# Shaping a nanobody against a bacterial anti-sigma factor antagonist

The target, an anti-sigma factor antagonist: MEHETREVGPVSVVSLRGEVDLEHSPVARDVLLRCVRAGRHLAVDLSGVSYIDSSGIASLVEAFQESRKRGTRFSLAAVSPTAMRVFELARLDRVFTIHDRLEDALADGA

The starting binder, a nanobody (VHH): QVQLQESGGGLVQAGGSLRLSCAASGNLSSNEVLGWYRQAPGKEREFVAAIIRDWFPNYADSVKGRFTISRDNAKNTVYLQMNSLKPEDTAVYYCASIVRDYWGQGTQVTVSS

Predicted starting complex, target first:
Amino acid sequence: MEHETREVGPVSVVSLRGEVDLEHSPVARDVLLRCVRAGRHLAVDLSGVSYIDSSGIASLVEAFQESRKRGTRFSLAAVSPTAMRVFELARLDRVFTIHDRLEDALADGA
Amino acid sequence: QVQLQESGGGLVQAGGSLRLSCAASGNLSSNEVLGWYRQAPGKEREFVAAIIRDWFPNYADSVKGRFTISRDNAKNTVYLQMNSLKPEDTAVYYCASIVRDYWGQGTQVTVSS
């Protein structure tokens, strides 16, 4: 799994690439939490994510919950059909703000 | 391999409470999304609640405020506390490792009016 972070105004954009699974989710968790704990709005670009499991979901949920505690914005963008089905099984598609494209997340302020 | 076994179902009057338990055996990560689905006769199986880790619950709108899901990772057990039960809650309740698609055998909950 690869990741990179860039700043777009008040929003941190974290792009993940590859599989967000048991082996890689600790890194994803740390990157996401670092942004949220810094008080930044967070948009997670999932366009490069081919696979996500329960561990990857837990990392996203942890960052989301921290964002709620801090009053910052948290959204996901460009979720693949495979990843979307995983979110839908747990009804997380109703919990996360999910945009089709990263540009939409940024236009909405994350 | 994961095996899930529900218990705690039964017959209860409307307005009453039940607590369902689901014991998981096997190699189950604390990151697993565990939850409950239910199926009433002649209806499709529907989502009731899920919990991620031991602290992030998510509920169907029809049970929110009445049901509480919780998890004890040390015991590999998930619970569903069902309060203010209605006849509409009558169903077979299934425990699941939702993402891994493992299901228990189900436990019957019957709410009499």

The site was largely helical. The target's I57, A58, V61, L89, A90 and L92 formed a nonpolar surface, bordered by polar D53, S54, S55, E62 and Q65. The binder covered it with residues from all three CDR loops and from its framework.

All structures and binding effects here were predicted by computer, not measured at the bench. Numbering is sequential along each chain and follows no antibody scheme. Each round made replacements in the template, the best binder so far.

## Round 1: E32->N and I52->S

In simulations, the variant with E32->N and I52->S was predicted to bind far less favorably than the template. The binder's E32, in CDR1, had only grazed target S54, whereas its I52, in CDR2, had rested against target A58, V61 and L92. The variant could not be placed reliably, so its contacts were unknown. Small, polar serine probably suited that nonpolar patch poorly, although neither replacement was tested alone.

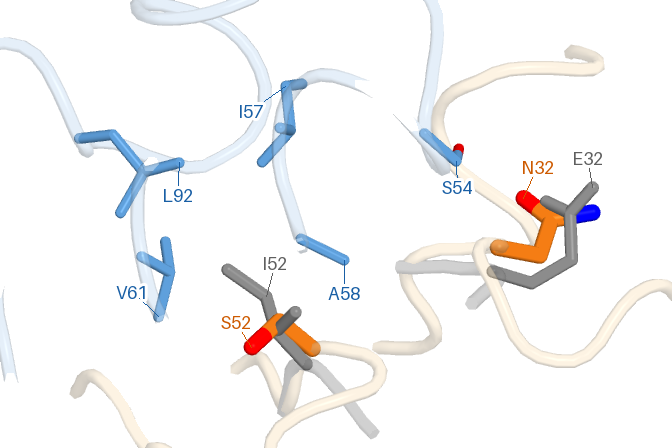
I52->S and E32->N overlaid on the earlier pose near target S54, A58, V61 and L92, with old side chains gray, new ones orange and target residues blue. Throughout, dashed lines are the polar contacts of just the one model drawn; a bond that most other predictions lack is treated as absent in the text.

## Round 2: W55->K

With W55->K in CDR2, the predicted interaction was weakened. The tryptophan had lain across target V61, E62 and Q65, and the lysine variant had no dependable binding mode. Lysine could in principle pair with E62, but the result suggested that a broad ring was more useful here than a positive charge.

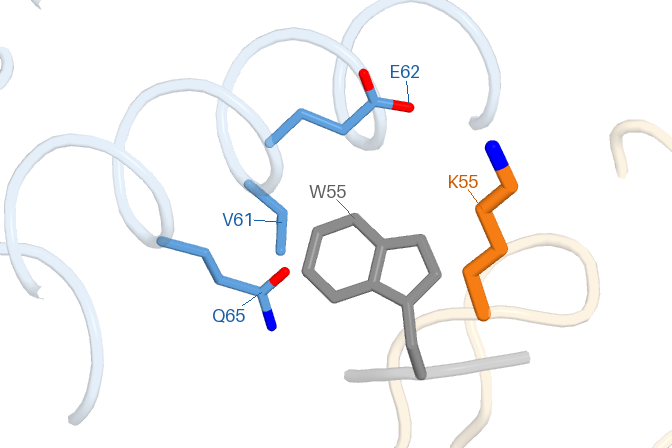
W55->K beside target V61, E62 and Q65.

## Round 3: R53->L and F56->L

Once the binder acquired R53->L and F56->L, both in CDR2, the complex was expected to be far less stable. R53 had touched target A58 and formed a salt bridge with E62, despite lying near the like-charged target R29. F56 had nestled among target V61, F64, Q65 and V95. No trustworthy arrangement emerged. The leucines removed both a charge and an aromatic ring, and either loss might have mattered.

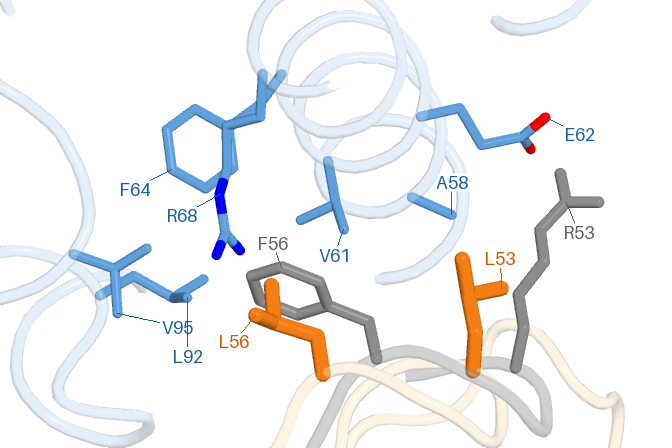
R53->L and F56->L near target A58, V61, E62, F64 and V95.

## Round 4: F56->L

For F56->L alone, the prediction was sharply reduced binding. The variant's position on the target was again uncertain, even with the binder's R53 intact. Leucine is nonpolar but smaller than phenylalanine and not flat, so it probably could not reproduce the ring's fit against target V61, F64 and V95.

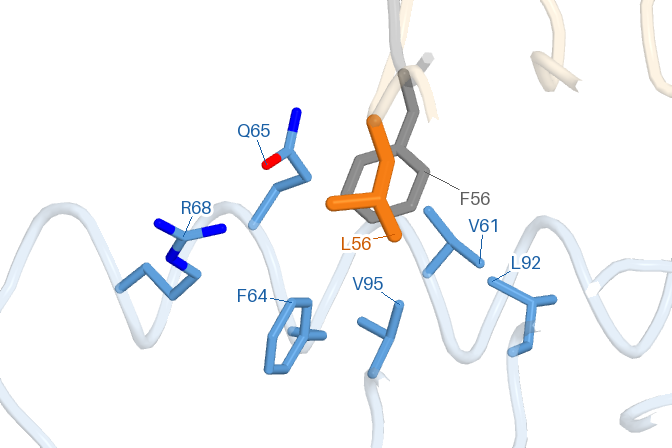
F56->L facing target V61, F64, Q65 and V95.

## Round 5: F56->Y and I98->M

Carrying F56->Y and I98->M, the binder was severely impaired in predicted binding. I98, in CDR3, had leaned on target L89. Methionine offered a more flexible chain there, while tyrosine added a hydroxyl to the ring at 56. Without a credible model of the complex, the two effects could not be separated.

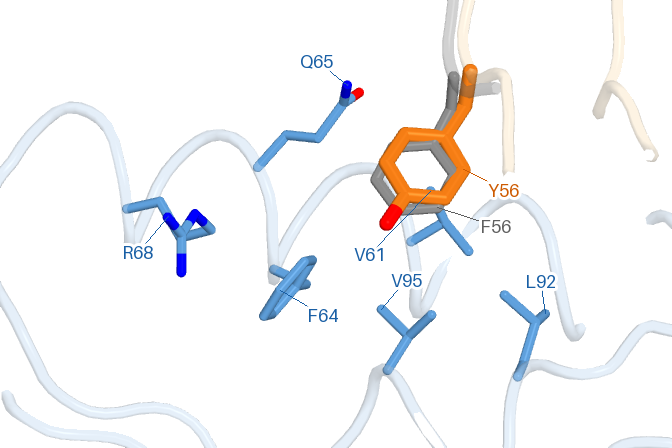
F56->Y near target V61, F64, L92 and V95.

## Round 6: N58->M

The N58->M variant was computed to bind much less favorably than the template. This CDR2 asparagine had hydrogen-bonded to the backbone of target A90 and R91. Methionine has no amide with which to do so, which plausibly explained why the variant found no well-defined position.

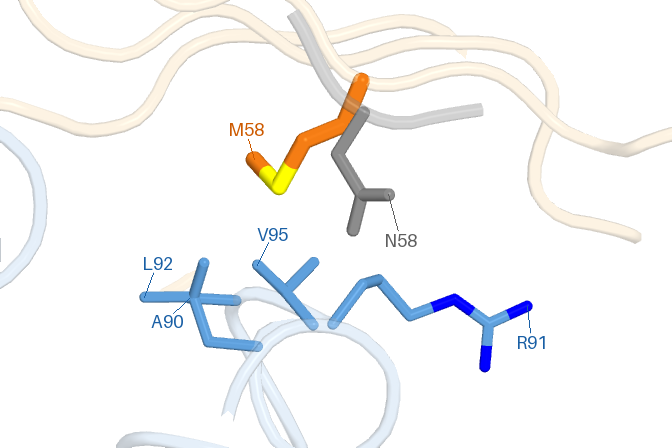
N58->M beside target A90, R91 and L92.

## Round 7: I98->R

In the I98->R variant, the modelled interaction was weakened. Arginine still touched target L89, but brought its positive charge close to target R85, where repulsion was a likely cost. Elsewhere, the binder's F56 gained target L92 and its V99 gained target D53. Its R53, however, left target A58, and its N58 lost the hydrogen bond to the target's R91 backbone.

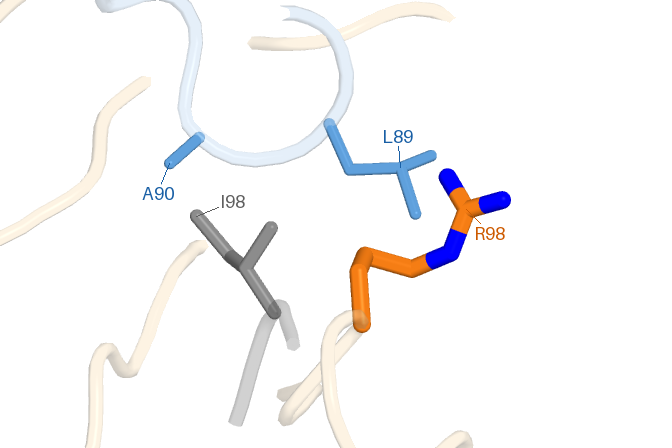
I98->R next to target L89 and A90.

## Round 8: I52->L and W55->H

Given I52->L and W55->H, the complex was predicted to be much less stable, and no reliable geometry was obtained. Leucine shifted the branch point of the side chain facing target A58, V61 and L92. Histidine offered a smaller, more polar ring to target V61, E62 and Q65. Either could have spoiled the fit of CDR2.

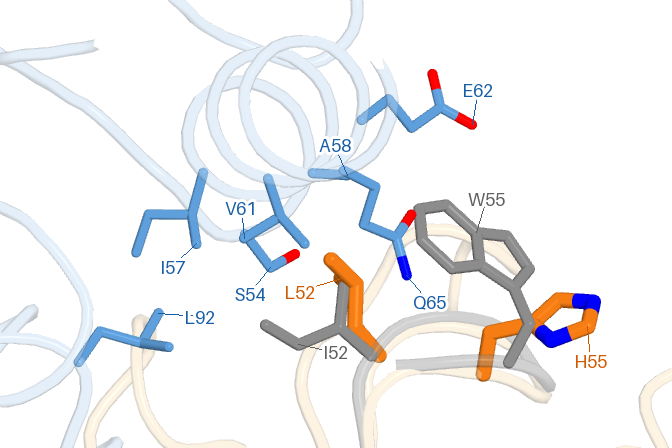
I52->L and W55->H near target A58, V61, E62, Q65 and L92.

## Round 9: R53->M and F56->L

The prediction for R53->M with F56->L was reduced binding. Methionine touched target E62 but could form no salt bridge, and leucine kept only target V61 among the phenylalanine's partners. The binder's I52 also lost target A58, and its W55 lost target E62, consistent with a looser CDR2. The setback was milder than with F56->L alone, which the contacts did not explain.

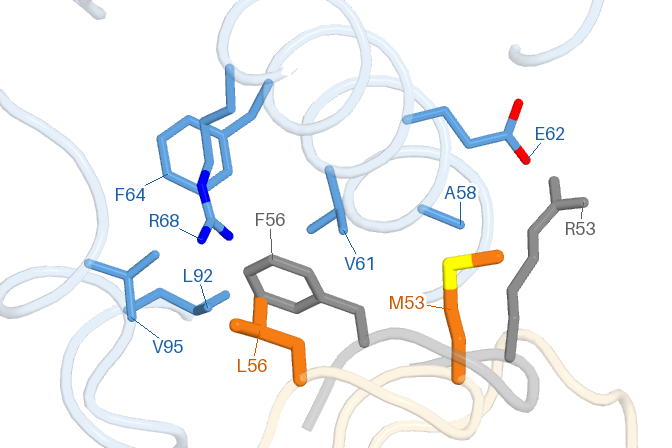
R53->M and F56->L near target V61, E62, F64 and V95.

## Round 10: V33->Q

Carrying V33->Q in CDR1, the binder was greatly impaired in computed binding. Valine had only brushed target S54, I57 and A90, yet the glutamine variant had no convincing placement. The longer, polar side chain may have crowded the interface or disturbed the loop.

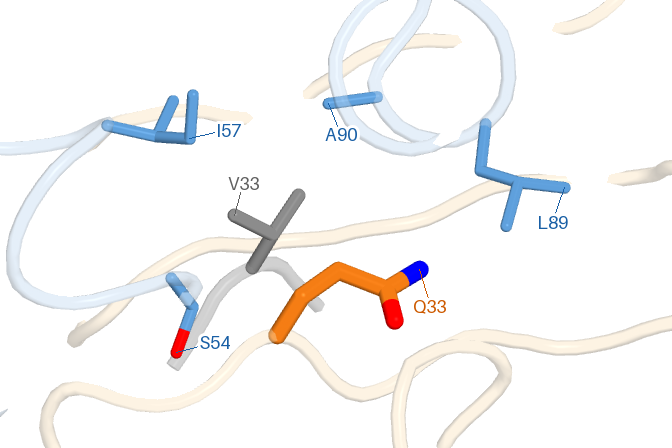
V33->Q among target S54, I57, L89 and A90.

## Round 11: W55->N and F56->Y

Simulations predicted that the variant with W55->N and F56->Y would bind far less favorably than the template. Both original rings had rested on target V61 and Q65, and both replacements made this face of CDR2 more polar. That probably suited the surface poorly, but the new contacts could not be established.

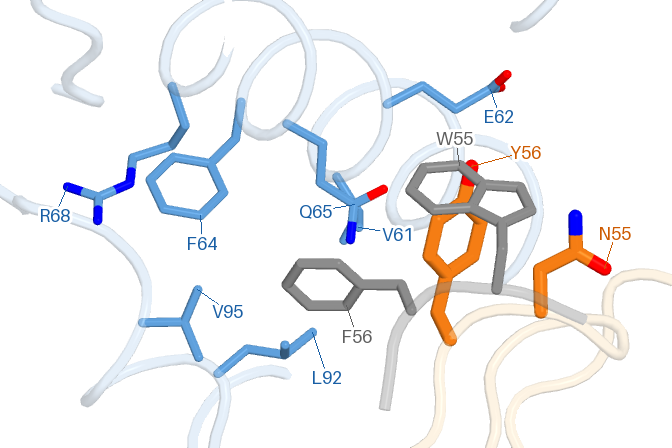
W55->N and F56->Y near target V61, E62, F64 and Q65.

## Round 12: F56->Y

With F56->Y alone, the predicted interaction was greatly weakened, and the complex was poorly defined. The added hydroxyl may have lacked room or a hydrogen-bond partner near target V61, F64 and V95. This replacement could therefore have accounted for rounds 5 and 11, leaving the effects of I98->M and W55->N unresolved.

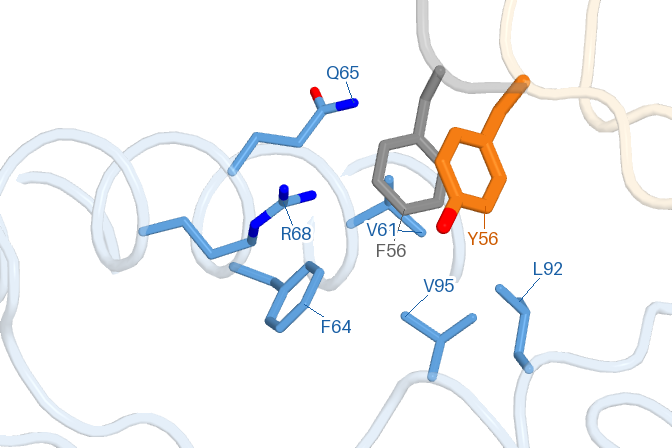
F56->Y facing target V61, F64, Q65 and V95.

## Round 13: F56->M and V99->H

With F56->M and V99->H in place, a far less stable complex was expected. V99, in CDR3, had touched target V86, and histidine was bulkier and more polar. Methionine removed the ring at 56. No dependable structure resulted, and although the outcome matched the other losses of F56, histidine may have contributed.

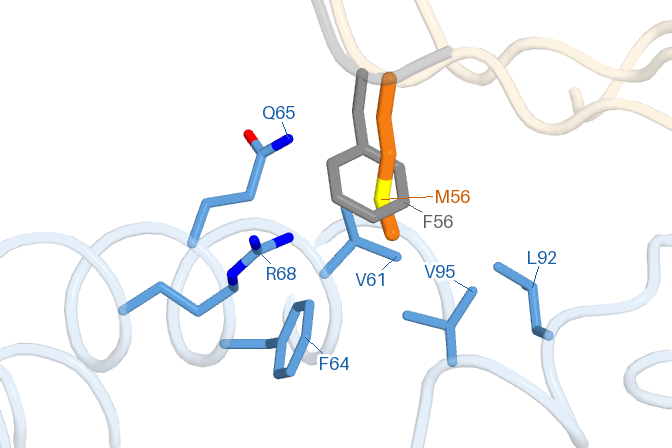
F56->M near target V61, F64, L92 and V95.

## Round 14: I52->V and I98->V

For I52->V with I98->V, the prediction was enhanced binding, and this variant became the template. The binder's V52 kept target A58 and V61 but gave up L92, while V98 stayed against target L89. The binder's A50 newly reached target A90, and its V99 reached target D53. Each valine was one carbon smaller than isoleucine but still nonpolar and beta-branched, perhaps letting the surfaces settle closer. Neither could be credited separately.

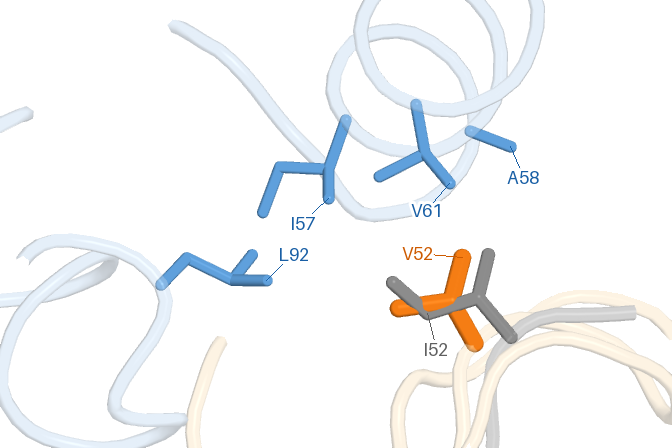
I52->V beside target I57, A58, V61 and L92.

## Round 15: V99->S

Carrying V99->S, the binder was impaired in predicted binding relative to the new template, which was retained. Valine had lain against target D53, whereas serine touched target V86. The binder's Y37 gained packing with target L89 and its V98 with target V86, but its W55 lost target Q65. Serine's smaller nonpolar surface may have been the cost, though these mixed changes gave no clear explanation.

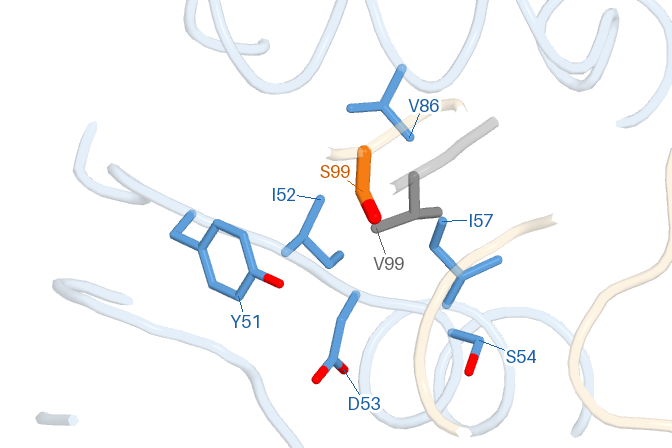
V99->S near target Y51, D53 and V86.

## Round 16: E32->D

In simulations, the E32->D variant was predicted to bind more favorably than the template, which it then replaced. The template's E32 had hydrogen-bonded to target S54, which the shorter aspartate scarcely reached. Instead, the binder's N31 gained backbone hydrogen bonding with S54 and contact with target D53. The binder's V33 lost its backbone hydrogen bond to S54, V52 lost target V61, and W55 lost target Q65. The benefit thus seemed indirect, perhaps arising from a repositioned CDR1.

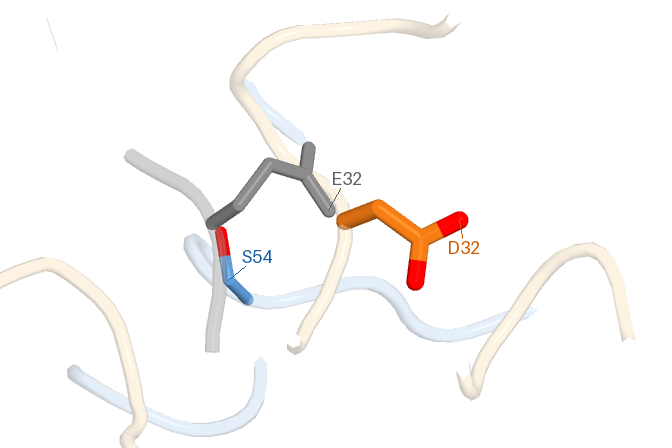
E32->D beside target S54.

## The final design

The best design overall carried E32->D, I52->V and I98->V: QVQLQESGGGLVQAGGSLRLSCAASGNLSSNDVLGWYRQAPGKEREFVAAIVRDWFPNYADSVKGRFTISRDNAKNTVYLQMNSLKPEDTAVYYCASVVRDYWGQGTQVTVSS

It was predicted to bind far better than the starting nanobody, with moderate confidence in the modelled interface.

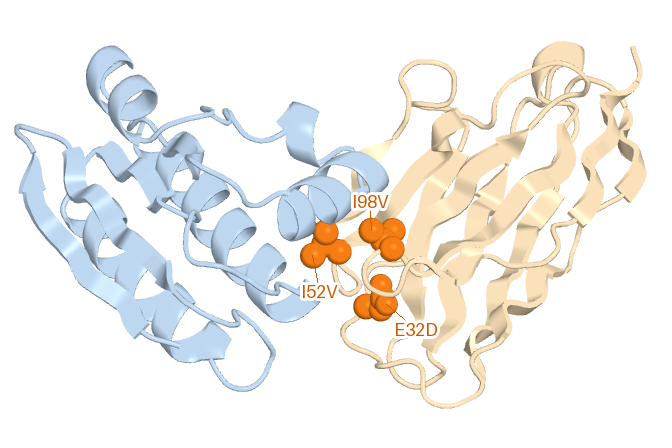
The final complex, with the target pale blue, the binder pale orange and side chains that differ from the start as orange spheres.

## What this target wants from a binder

The predictions favored an aromatic CDR2, with W55 over target A58, V61 and E62, and F56 against target V61 and L92. They also favored compact nonpolar side chains: V33 by target S54, V52 by target I57 and A58, V98 by target V86 and L89, and V99 by target Y51 and V86. The valines at 52 and 98 were supported only as a pair.

Among polar positions, the models favored the amide of N58, bonded to the target's A90 and R91 backbone, and aspartate over glutamate at 32. The binder's N31 and R53 hydrogen-bonded to target S54 and S55 in the final model, although R53 no longer formed its salt bridge. Binder Y37 bonded to the target's L89 backbone, F47 covered target A90 and R91, and D101 paired with target R85, but these positions were never varied.

The predictions argued against even conservative replacement of F56, and against lysine at 55, methionine at 58, glutamine at 33, serine at 99, or a positive charge at 98 near the target's R85.